Researcher: The target is a STAS domain-containing protein from Vibrio: MRESIAISQLKHALVASIQADLSAGILADFCHELLSQLAENYIHGVLIDMAGVKTLDRQDIEALIQISLHVQVMGRQCIFVGFRPGIVMGLMNLGVDTSALCCAADLEQGLVLLRESQERRDG
The starting binder is an antibody Fv: VH: QVQLVQSGAEVKKPGASVKVSCKASGYTFTKYYINWMRQAPGQGLEWMGWIAAGDGSTKYADKFQGRVTFTLDTSISTAYMELSRLRSDDTAVYYCARDHYDETDFDYWGQGTLVTVSS VL: DVVMTQSPLSLPVTLGQPASISCRSSQSVSRSIGSLFLHWYLQKPGQSPQLLIYKLSKRASGVPDRFSGSGSGTDFTLKISRVEAEDVGVYYCMQAFAEPLTFGQGTKLEIK

This is the structural model for those sequences.
Amino acid sequence: MRESIAISQLKHALVASIQADLSAGILADFCHELLSQLAENYIHGVLIDMAGVKTLDRQDIEALIQISLHVQVMGRQCIFVGFRPGIVMGLMNLGVDTSALCCAADLEQGLVLLRESQERRDG
Amino acid sequence: QVQLVQSGAEVKKPGASVKVSCKASGYTFTKYYINWMRQAPGQGLEWMGWIAAGDGSTKYADKFQGRVTFTLDTSISTAYMELSRLRSDDTAVYYCARDHYDETDFDYWGQGTLVTVSS
Amino acid sequence: DVVMTQSPLSLPVTLGQPASISCRSSQSVSRSIGSLFLHWYLQKPGQSPQLLIYKLSKRASGVPDRFSGSGSGTDFTLKISRVEAEDVGVYYCMQAFAEPLTFGQGTKLEIK
């Protein structure tokens, strides 16, 4: 198949692990597929694993922010995990407003955040 | 002591249905998922899907969609797997196994239920 | 579907010698995913499978420290530093990177 971000359903979570350099085309395909799966399945949240992302420009981060906003409009959590330190510094140097991003250090922490959100809803 | 105890062996004819039970004990049933696997004689393991004991939601592997149904009776901490329109290649040992909401490792398995489909 | 390919499928080993089992996925995964969603099971003769290694490298309760797991990307490895008679059985890797969950074909470990 071509360059695409695979989305796995793990019970009530979607998990996407980004392994390649991003592009507008890859992110557009990812967004389309992600929203399609959110529409067809009962999902509490989405974890986007950024640990494999070595470079991230302004266009890419703006697209990721839009994806996060789309997920939130559907009433779901979108959590980014595992940003490399160099990426974090790069985003700060670019002056990108990342306040719309919910972040966790790793997938394990992201899963805990999703469980805690579900427990609050159920309580 | 966590335990999953399955119902006994079944012999069925092609076209019939089978319902296998998996009774859980030693843990909070509704905090876990029950997964179903099967193993044809001399073959490897095949995942069939899961049921969330907390809310009854299900996921079926595409291969079994339309033929398998997972259900629960939480009052007796029991999960069920029903497979319909049986064929000879459905002959297998069927296993239940649990995993936690945050996990995917199957830490406890039932003892297995042999289902034999023959004319 | 993610295909998990084990090698070797048959592994005769002399008692006390090391053994290594490879599991290769058809889909490359980040180290983060691999460290959470790759598991190994042992099915001893006549028994149901039992959890051996979970989350790539963590030993299940009661599993001796001669068992270890590692890997990333597409390549995952289970190692036994010194094979004992009780290690006989069929070893399966399982991926939970993507549904459907899939197992390798199994590696039958036997004593020579």
């Amino acid at each position: 198949m071509r360059e695409s971000i695979a989305i796995s359903q793990l019970k009530h979570a979607l998990v996407a692990s980004i392994q390649a350099d991003l592009s507008a085309g890859i992110l557009a395909d990812f967004c389309h597929e992600l929203l399609s799966q959110l529409a067809e399945n009962y999902i509490h949240g989405v974890l986007i694993d950024m640990a494999g992302v070595k470079t991230l420009d302004r266009q890419d981060i703006e697209a990721l922010i839009q994806i996060s906003l789309h997920v939130q409009v559907m009433g779901r959590q979108c959590i980014f995990v595992g940003f490399r330190p160099g990426i974090v510094m790069g985003l700060m140097n670019l002056g990108v407003d990342t306040s719309a991003l919910c972040c966790a250090a790793d997938l394990e922490q992201g899963l805990v955040l999703l469980r805690e959100s579900q427990e609050r809803r159920d309580g | 002591q966590v335990q999953l105890v399955q119902s006994g062996a079944e012999v069925k004819k092609p076209g019939a249905s089978v319902k296998v039970s998996c009774k859980a004990s030693g843990y909070t049933f509704t905090k876990y998922y029950i997964n179903w696997m099967r193993q044809a004689p001399g073959q490897g393991l095949e995942w069939m899907g899961w049921i969330a004991a907390g809310d009854g939601s299900t996921k079926y592997a595409d291969k079994f969609q339309g033929r398998v149904t997972f259900t629960l009776d939480t009052s007796i901490s029991t999960a069920y797997m029903e497979l319909s329109r049986l064929r000879s290649d459905d002959t297998a040992v069927y296993y239940c196994a649990r995993d936690h909401y945050d996990e995917t490792d199957f830490d406890y398995w039932g003892q297995g239920t042999l289902v034999t489909v023959s004319s | 579907d993610v295909v998990m390919t084990q090698s070797p499928l048959s592994l005769p080993v002399t008692l006390g010698q090391p053994a290594s089992i490879s599991c290769r996925s058809s889909q490359s995964v980040s180290r983060s995913i691999g460290s959470l969603f790759l598991h190994w099971y042992l099915q001893k003769p006549g028994q149901s499978p039992q959890l051996l290694i979970y989350k790539l490298s963590k030993r299940a309760s009661g599993v001796p420290d001669r068992f270890s797991g590692s890997g990333s990307g597409t390549d995952f490895t289970l190692k036994i530093s010194r094979v004992e008679a009780e290690d006989v059985g069929v070893y399966y890797c399982m991926q939970a990177f993507a549904e459907p969950l899939t197992f390798g074909q199994g590696t039958k470990l036997e004593i020579k």
Where do they meet?

Modeller: VH gathers around the target's Lys11–His12 loop and reaches its helical Arg115. VL covers target strand residues Ser8 to Leu10 and Ser17, plus helical Leu107 and Glu108. Numbering is sequential along each chain. All structures and binding effects here are computed, not measured.

Researcher: VH His100 has a backbone hydrogen bond with target Lys11. How would His100 to Glu fare against the start, our initial reference?

Modeller: Likely better, so this candidate becomes the reference. The backbone bond stays, and VL Phe37 gains contact with target Leu111. Negative charge may suit the nearby lysine.

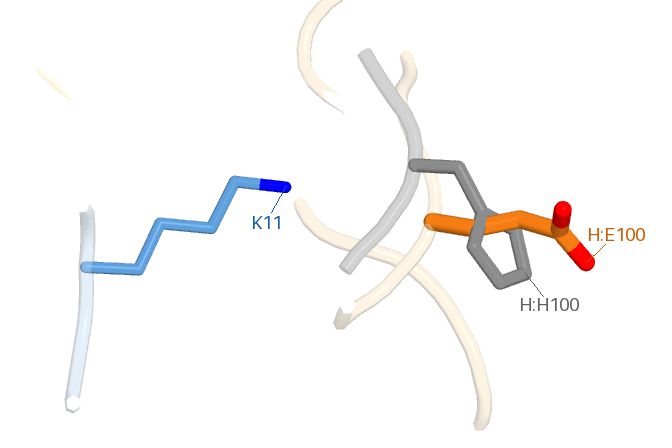
VH His100 to Glu, with the old side chain gray, the new one orange and target Lys11 blue. Each close-up shows one of several predicted models, with close polar atoms joined by dashes; the text goes by what most predictions agree on, which may be fewer bonds.

Researcher: What is your verdict on VH Tyr33 to Ser with VH Glu103 to Tyr? Tyr33 rests against target Lys11 and His12, hydrogen-bonding the latter. Glu103 has a backbone bond with Lys11 but sits near the target's like-charged Glu108.

Modeller: Unfavourable; predicted binding drops. Ser33 hydrogen-bonds Lys11, and Tyr103 engages target Glu108 and Leu111, but contacts elsewhere with target Gln9 and Lys11 disappear. Losing the ring at 33 may outweigh relieving the repulsion.

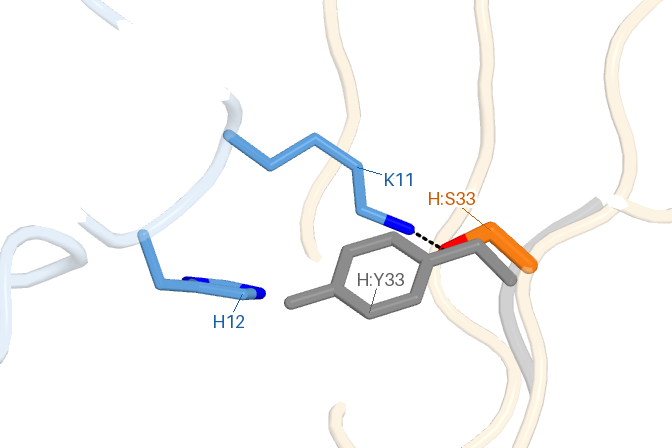
VH Tyr33 to Ser beside target Lys11 and His12.

Researcher: VH Asp99 forms a salt bridge with target Lys11, while VL Ser30 grazes target Ser17 and Asp49. Any benefit from Asp99 to Val with Ser30 to Leu?

Modeller: None; the pair is a large predicted liability. No reliable pose emerges. Valine cannot balance the lysine's charge, a plausible cause, though the two mutations aren't separated.

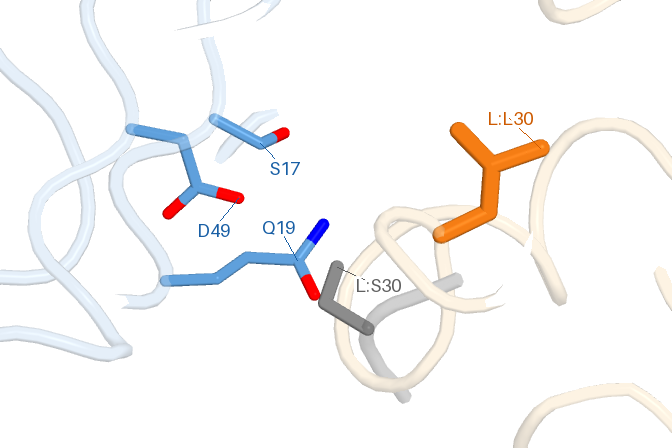
VL Ser30 to Leu, laid onto the reference's pose, near target Ser17, Gln19 and Asp49.

Researcher: VH Tyr101 touches target His12 and Arg115 and hydrogen-bonds His44; VL Ala98 skims target Ser8 to Leu10. True or false: Tyr101 to Phe with Ala98 to Asp would favour binding.

Modeller: True, as predicted, and both carry forward. Phe101 nestles against target Lys11, His12, Ala13, Leu114 and Arg115. Asp98 meets Ser8 and hydrogen-bonds the target's Gln9 backbone. Either gain could offset VH Glu103 losing its bond with Lys11.

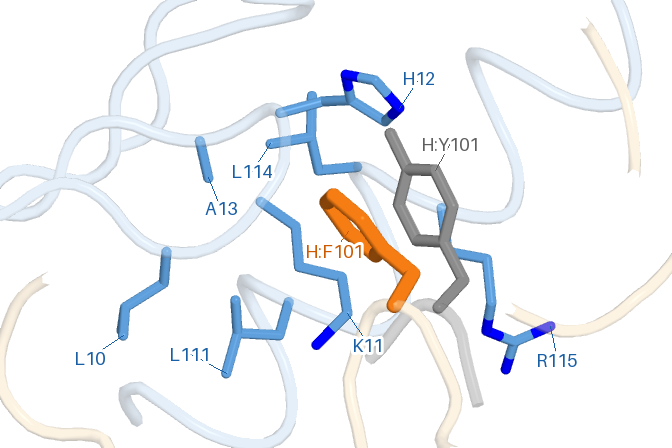
VH Tyr101 to Phe among target Lys11, His12, Ala13, Leu114 and Arg115.

Researcher: VL Ser32 hydrogen-bonds target Asp49 and lies against Leu107. Does Ser32 to Leu weaken or strengthen the association?

Modeller: It is predicted to weaken it. Leucine only brushes Leu107, and VH Glu100 loses its backbone bond with target Lys11. The site probably prefers a small hydrogen-bond donor for Asp49.

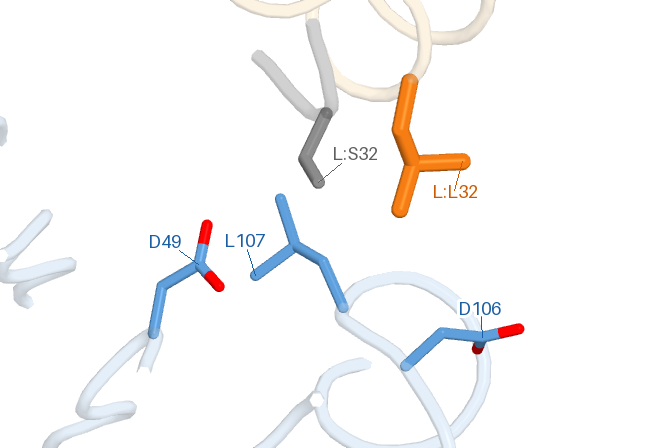
VL Ser32 to Leu near target Asp49, Asp106 and Leu107.

Researcher: VL Glu99 rests on target Gln9, pairs backbones with it and hydrogen-bonds the Lys11 backbone. Does Glu99 to Tyr gain or lose affinity?

Modeller: It loses a great deal of predicted affinity, and the binder can't be placed with confidence. A bulky ring presumably cannot replace the carboxylate against that loop.

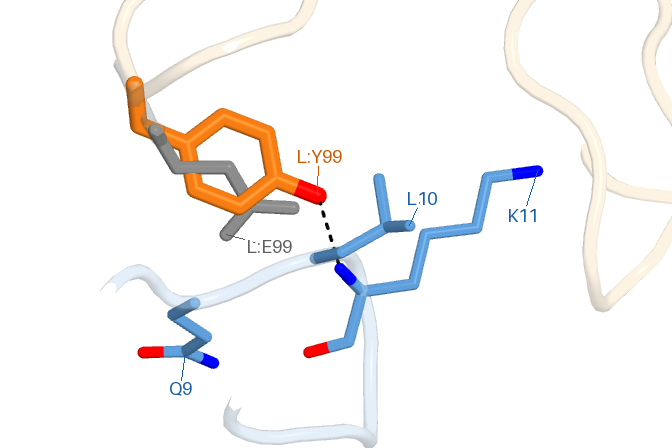
VL Glu99 to Tyr beside target Gln9, Leu10 and Lys11.

Researcher: How would that same VL Glu99 to Gln fare, together with VL Ser30 to Leu? Ser30 lightly touches target Ser17, Gln19 and Asp49.

Modeller: Likely worse than the reference. Leu30 finds no lasting contact, Gln99 only grazes target Gln9 and Lys11, and VH Lys59 and Glu100 lose their bonds to those residues. Glutamine is similar in size to glutamate, so charge may matter, although Leu30 could contribute.

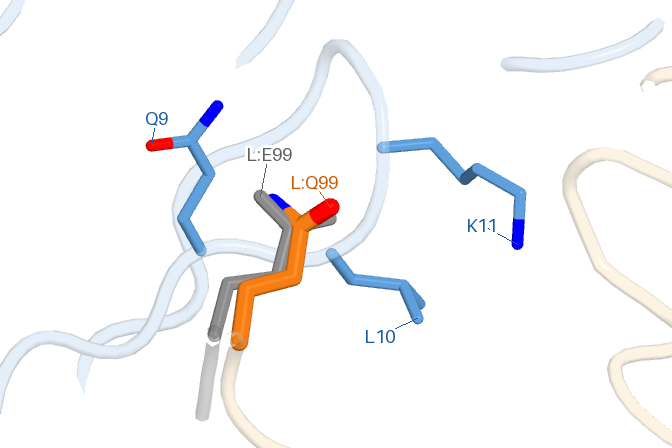
VL Glu99 to Gln beside target Gln9, Leu10 and Lys11.

Researcher: VH Asp102 touches target Leu111 and salt-bridges Arg115; VL Leu36 covers target Leu107 and Glu108. Your verdict on Asp102 to Trp with Leu36 to Phe?

Modeller: Strongly unfavourable; computed binding falls sharply. Trp102 reaches target Ala13, Leu111 and Leu114, while Phe36 keeps only Leu107. The new packing apparently cannot repay the lost Arg115 bridge, even with VL Lys58 now pairing with Glu108, but either mutation could be responsible.

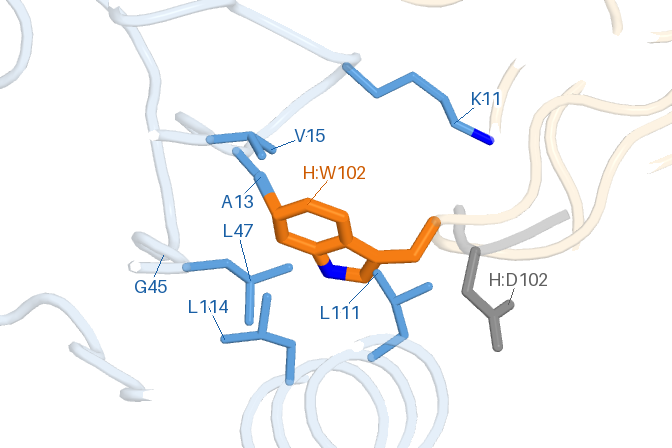
VH Asp102 to Trp among target Ala13, Leu111 and Leu114.

Researcher: VH Ala52 hardly reaches target His12, and VL Ile33 leans on target Leu107. Any benefit from Ala52 to Glu with Ile33 to Leu?

Modeller: Yes, a predicted benefit, and both join the reference. Glu52 hydrogen-bonds His12, though VH Tyr33 releases it and VH Lys59 releases target Gln9. Leu33 spans target Leu10, Val15 and Leu107. The new bond, the fuller hydrophobic fit or both may explain the gain.

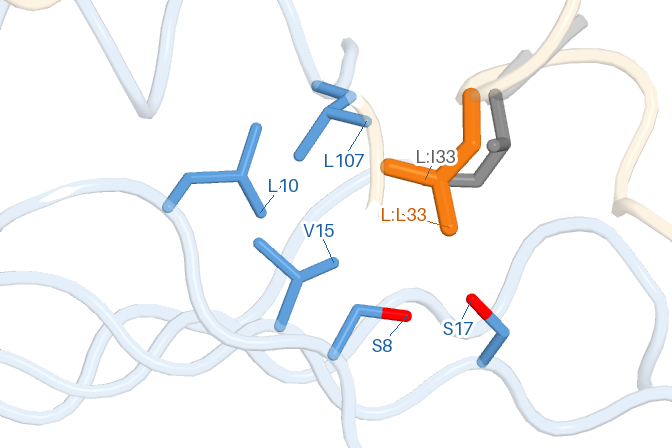
VL Ile33 to Leu among target Leu10, Val15 and Leu107.

Researcher: VH Phe101 now contacts target Lys11 to Ala13, Leu111, Leu114 and Arg115. True or false: Phe101 to Gln would favour binding.

Modeller: False; expected binding is about the same, so Phe stays. Gln101 keeps Arg115 and makes a backbone bond with Lys11. New contacts from VH Lys59, Asp102 and Glu103 may help compensate for the lost packing.

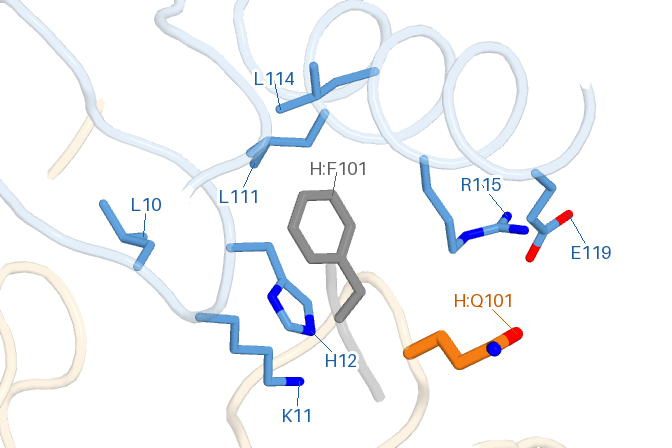
VH Phe101 to Gln near target Lys11, His12, Leu114 and Arg115.

Researcher: VH Tyr33 still lies against target Lys11. Does Tyr33 to Pro weaken or strengthen the association?

Modeller: It weakens the modelled association. Proline still touches Lys11, but despite some gains nearby, VH Ser57 and Glu100 lose their bonds to the target loop. Tyrosine may help position its neighbours.

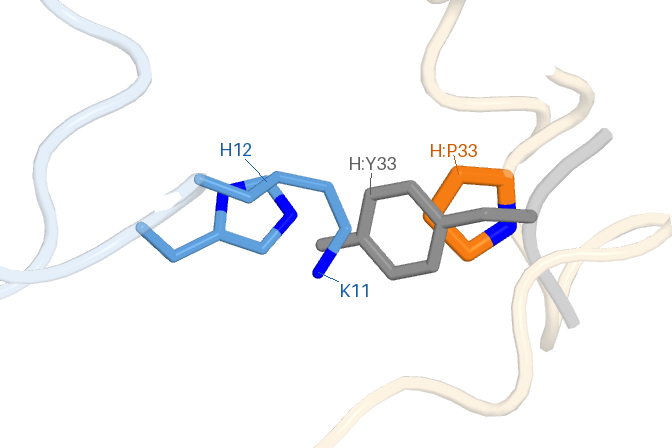
VH Tyr33 to Pro beside target Lys11 and His12.

Researcher: Does VH Phe101 to Tyr with VL Ala96 to Gly gain or lose affinity? Phe101 spans the target's loop and helix, while Ala96 just brushes target Leu10.

Modeller: Predicted affinity drops steeply. Tyr101 keeps only target Arg115, and Gly96 remains marginal. The added hydroxyl may fit poorly, or glycine may loosen its loop; this candidate can't distinguish them.

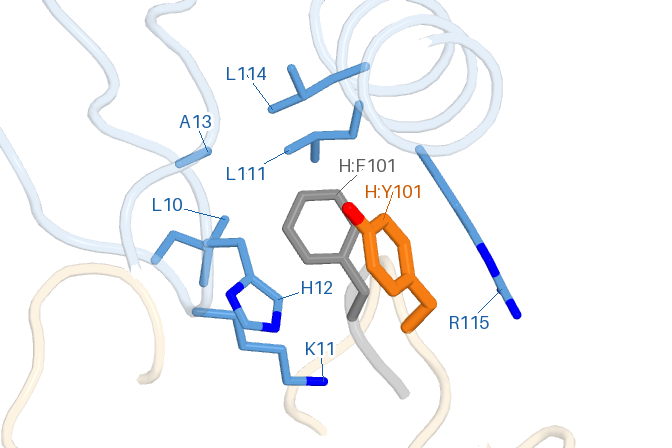
VH Phe101 to Tyr near target Lys11, His12, Leu114 and Arg115.

Researcher: How would VH Tyr33 to Leu with VH Phe101 to Met fare? Both rings touch target Lys11, with Phe101 also reaching the helix.

Modeller: Likely worse than the reference. Leu33 keeps Lys11, and Met101 makes the same contacts as Gln101, but VH Ser57 loses its bond to target His12. Since glutamine is tolerated at 101, suspicion falls more on Leu33, without proof.

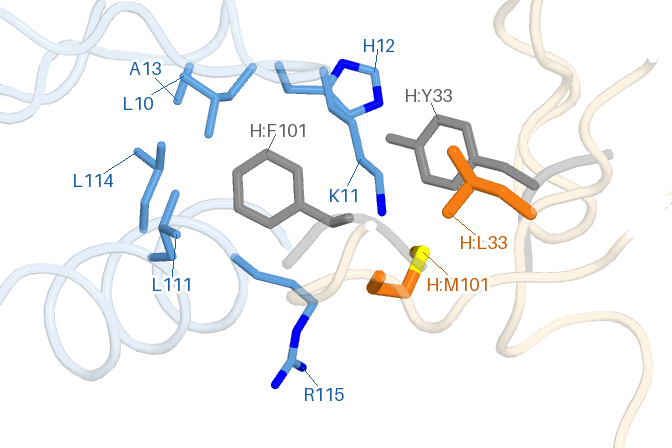
VH Phe101 to Met and Tyr33 to Leu around target Lys11, His12 and Arg115.

Researcher: VL Leu33 sits among target Leu10, Val15 and Leu107. What verdict would you give Leu33 to Phe?

Modeller: Unfavourable; modelled binding goes down. The ring trades Leu10 for target Ser8 and Ser17, and VL Ser32 loses target Asp49 and Leu107. The extra bulk probably displaces that neighbour.

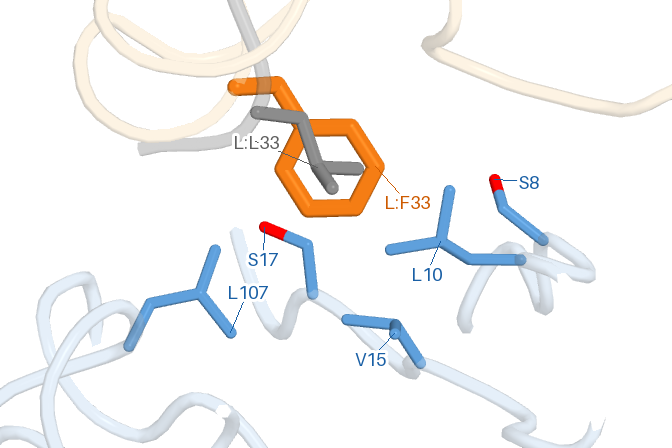
VL Leu33 to Phe among target Ser8, Leu10, Val15, Ser17 and Leu107.

Researcher: Any benefit from VH Asp99 to Glu with VL Ser30 to Thr? Asp99 bridges to target Lys11, and Ser30 skims target Ser17 and Gln19.

Modeller: None; this is a major predicted liability. The salt bridge survives and Thr30 meets Gln19, but VH Glu100 and Phe101 lose their hold on Lys11. The longer acid may disturb the fit around that lysine, though its effect isn't isolated.

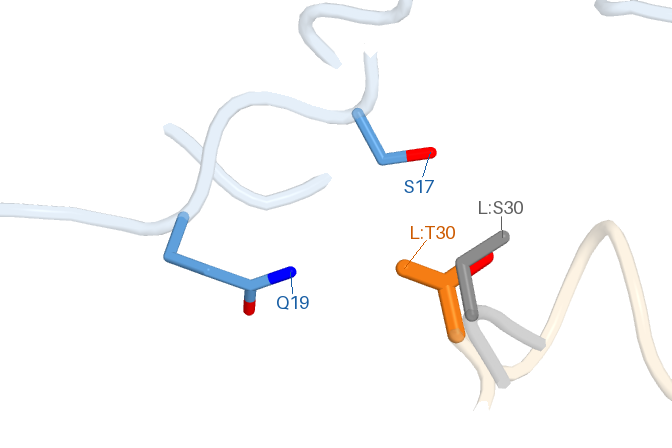
VL Ser30 to Thr beside target Ser17 and Gln19.

Researcher: VL Ser32 holds target Asp49 and Leu107; VL Glu99 bonds to the target backbone at Gln9 and Lys11. True or false: Ser32 to Arg with Glu99 to Leu would favour binding.

Modeller: False; it is predicted to disfavour binding greatly. Arg32 salt-bridges Asp49, and Leu99 keeps Gln9 and adds target Tyr42, but drops the Lys11 bond. VH Trp50, Glu52 and Ser57 lose target His12, although VH Tyr33 regains it. A disrupted grip on the loop may outweigh the gains.

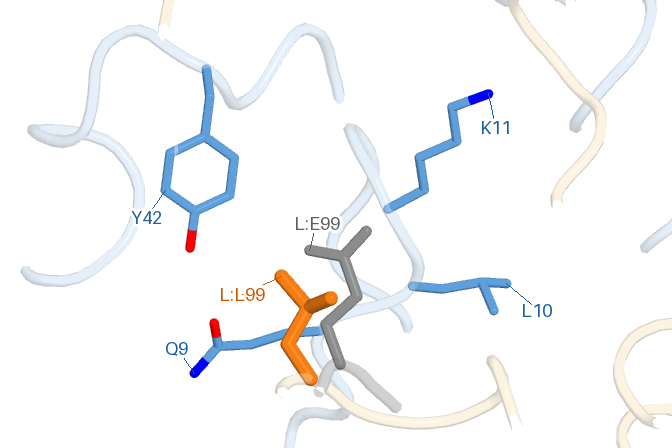
VL Glu99 to Leu near target Gln9, Lys11 and Tyr42.

Researcher: VL Phe97 only grazes target Ser8 to Leu10. Does Phe97 to His weaken or strengthen the association?

Modeller: It weakens it, by prediction. Histidine grazes the same residues, so its own contacts don't explain the result. VL Leu33 loses target Val15, suggesting an indirect effect.

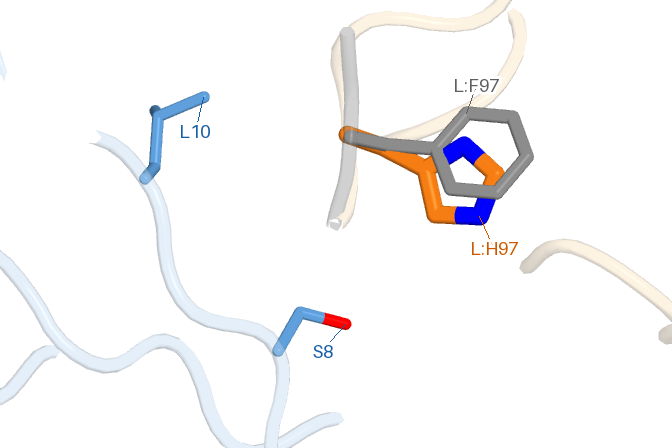
VL Phe97 to His beside target Ser8 and Leu10.

Researcher: Which candidate ranks best overall?

Modeller: The one combining VH Ala52 to Glu, His100 to Glu and Tyr101 to Phe with VL Ile33 to Leu and Ala98 to Asp. It is predicted to bind far better than the start, with a confidently modelled interface: VH: QVQLVQSGAEVKKPGASVKVSCKASGYTFTKYYINWMRQAPGQGLEWMGWIEAGDGSTKYADKFQGRVTFTLDTSISTAYMELSRLRSDDTAVYYCARDEFDETDFDYWGQGTLVTVSS VL: DVVMTQSPLSLPVTLGQPASISCRSSQSVSRSLGSLFLHWYLQKPGQSPQLLIYKLSKRASGVPDRFSGSGSGTDFTLKISRVEAEDVGVYYCMQAFDEPLTFGQGTKLEIK

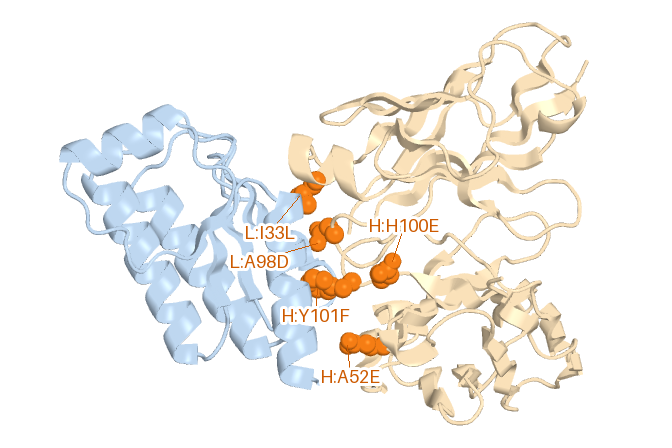
The whole complex, with the target pale blue, the binder pale orange and side chains that differ from the start as orange spheres.

Researcher: What does this target want from a binder?

Modeller: The predictions favour surrounding target Lys11 and His12 with acids and aromatics. That means a short acid at VH 99, glutamates at VH 100 and VL 99, VH Tyr33 and Trp50 for packing, and VH Glu52 and Ser57 for hydrogen bonds. VH Phe101 links the target's loop and helix, though glutamine does about as well.

Along the helix, the favoured design pairs VH Asp102 with target Arg115 and VL Lys55 with target Glu108. VL Leu33, Leu36 and Phe37 cover the hydrophobic patch around target Leu10 and Leu107, while VL Ser32 bonds to target Asp49 and VL Asp98 to the target's Gln9 backbone. Of the retained mutations, only VH Glu100 shows its benefit alone.

The predictions argue against extra bulk at VL 32 and 33, and against replacing VH Tyr33, VL Phe97 or VL Glu99. Paired mutations also caution against altering VH Asp99 or Asp102. New contacts seldom seem to repay a disturbed fit around the target's Lys11–His12 loop.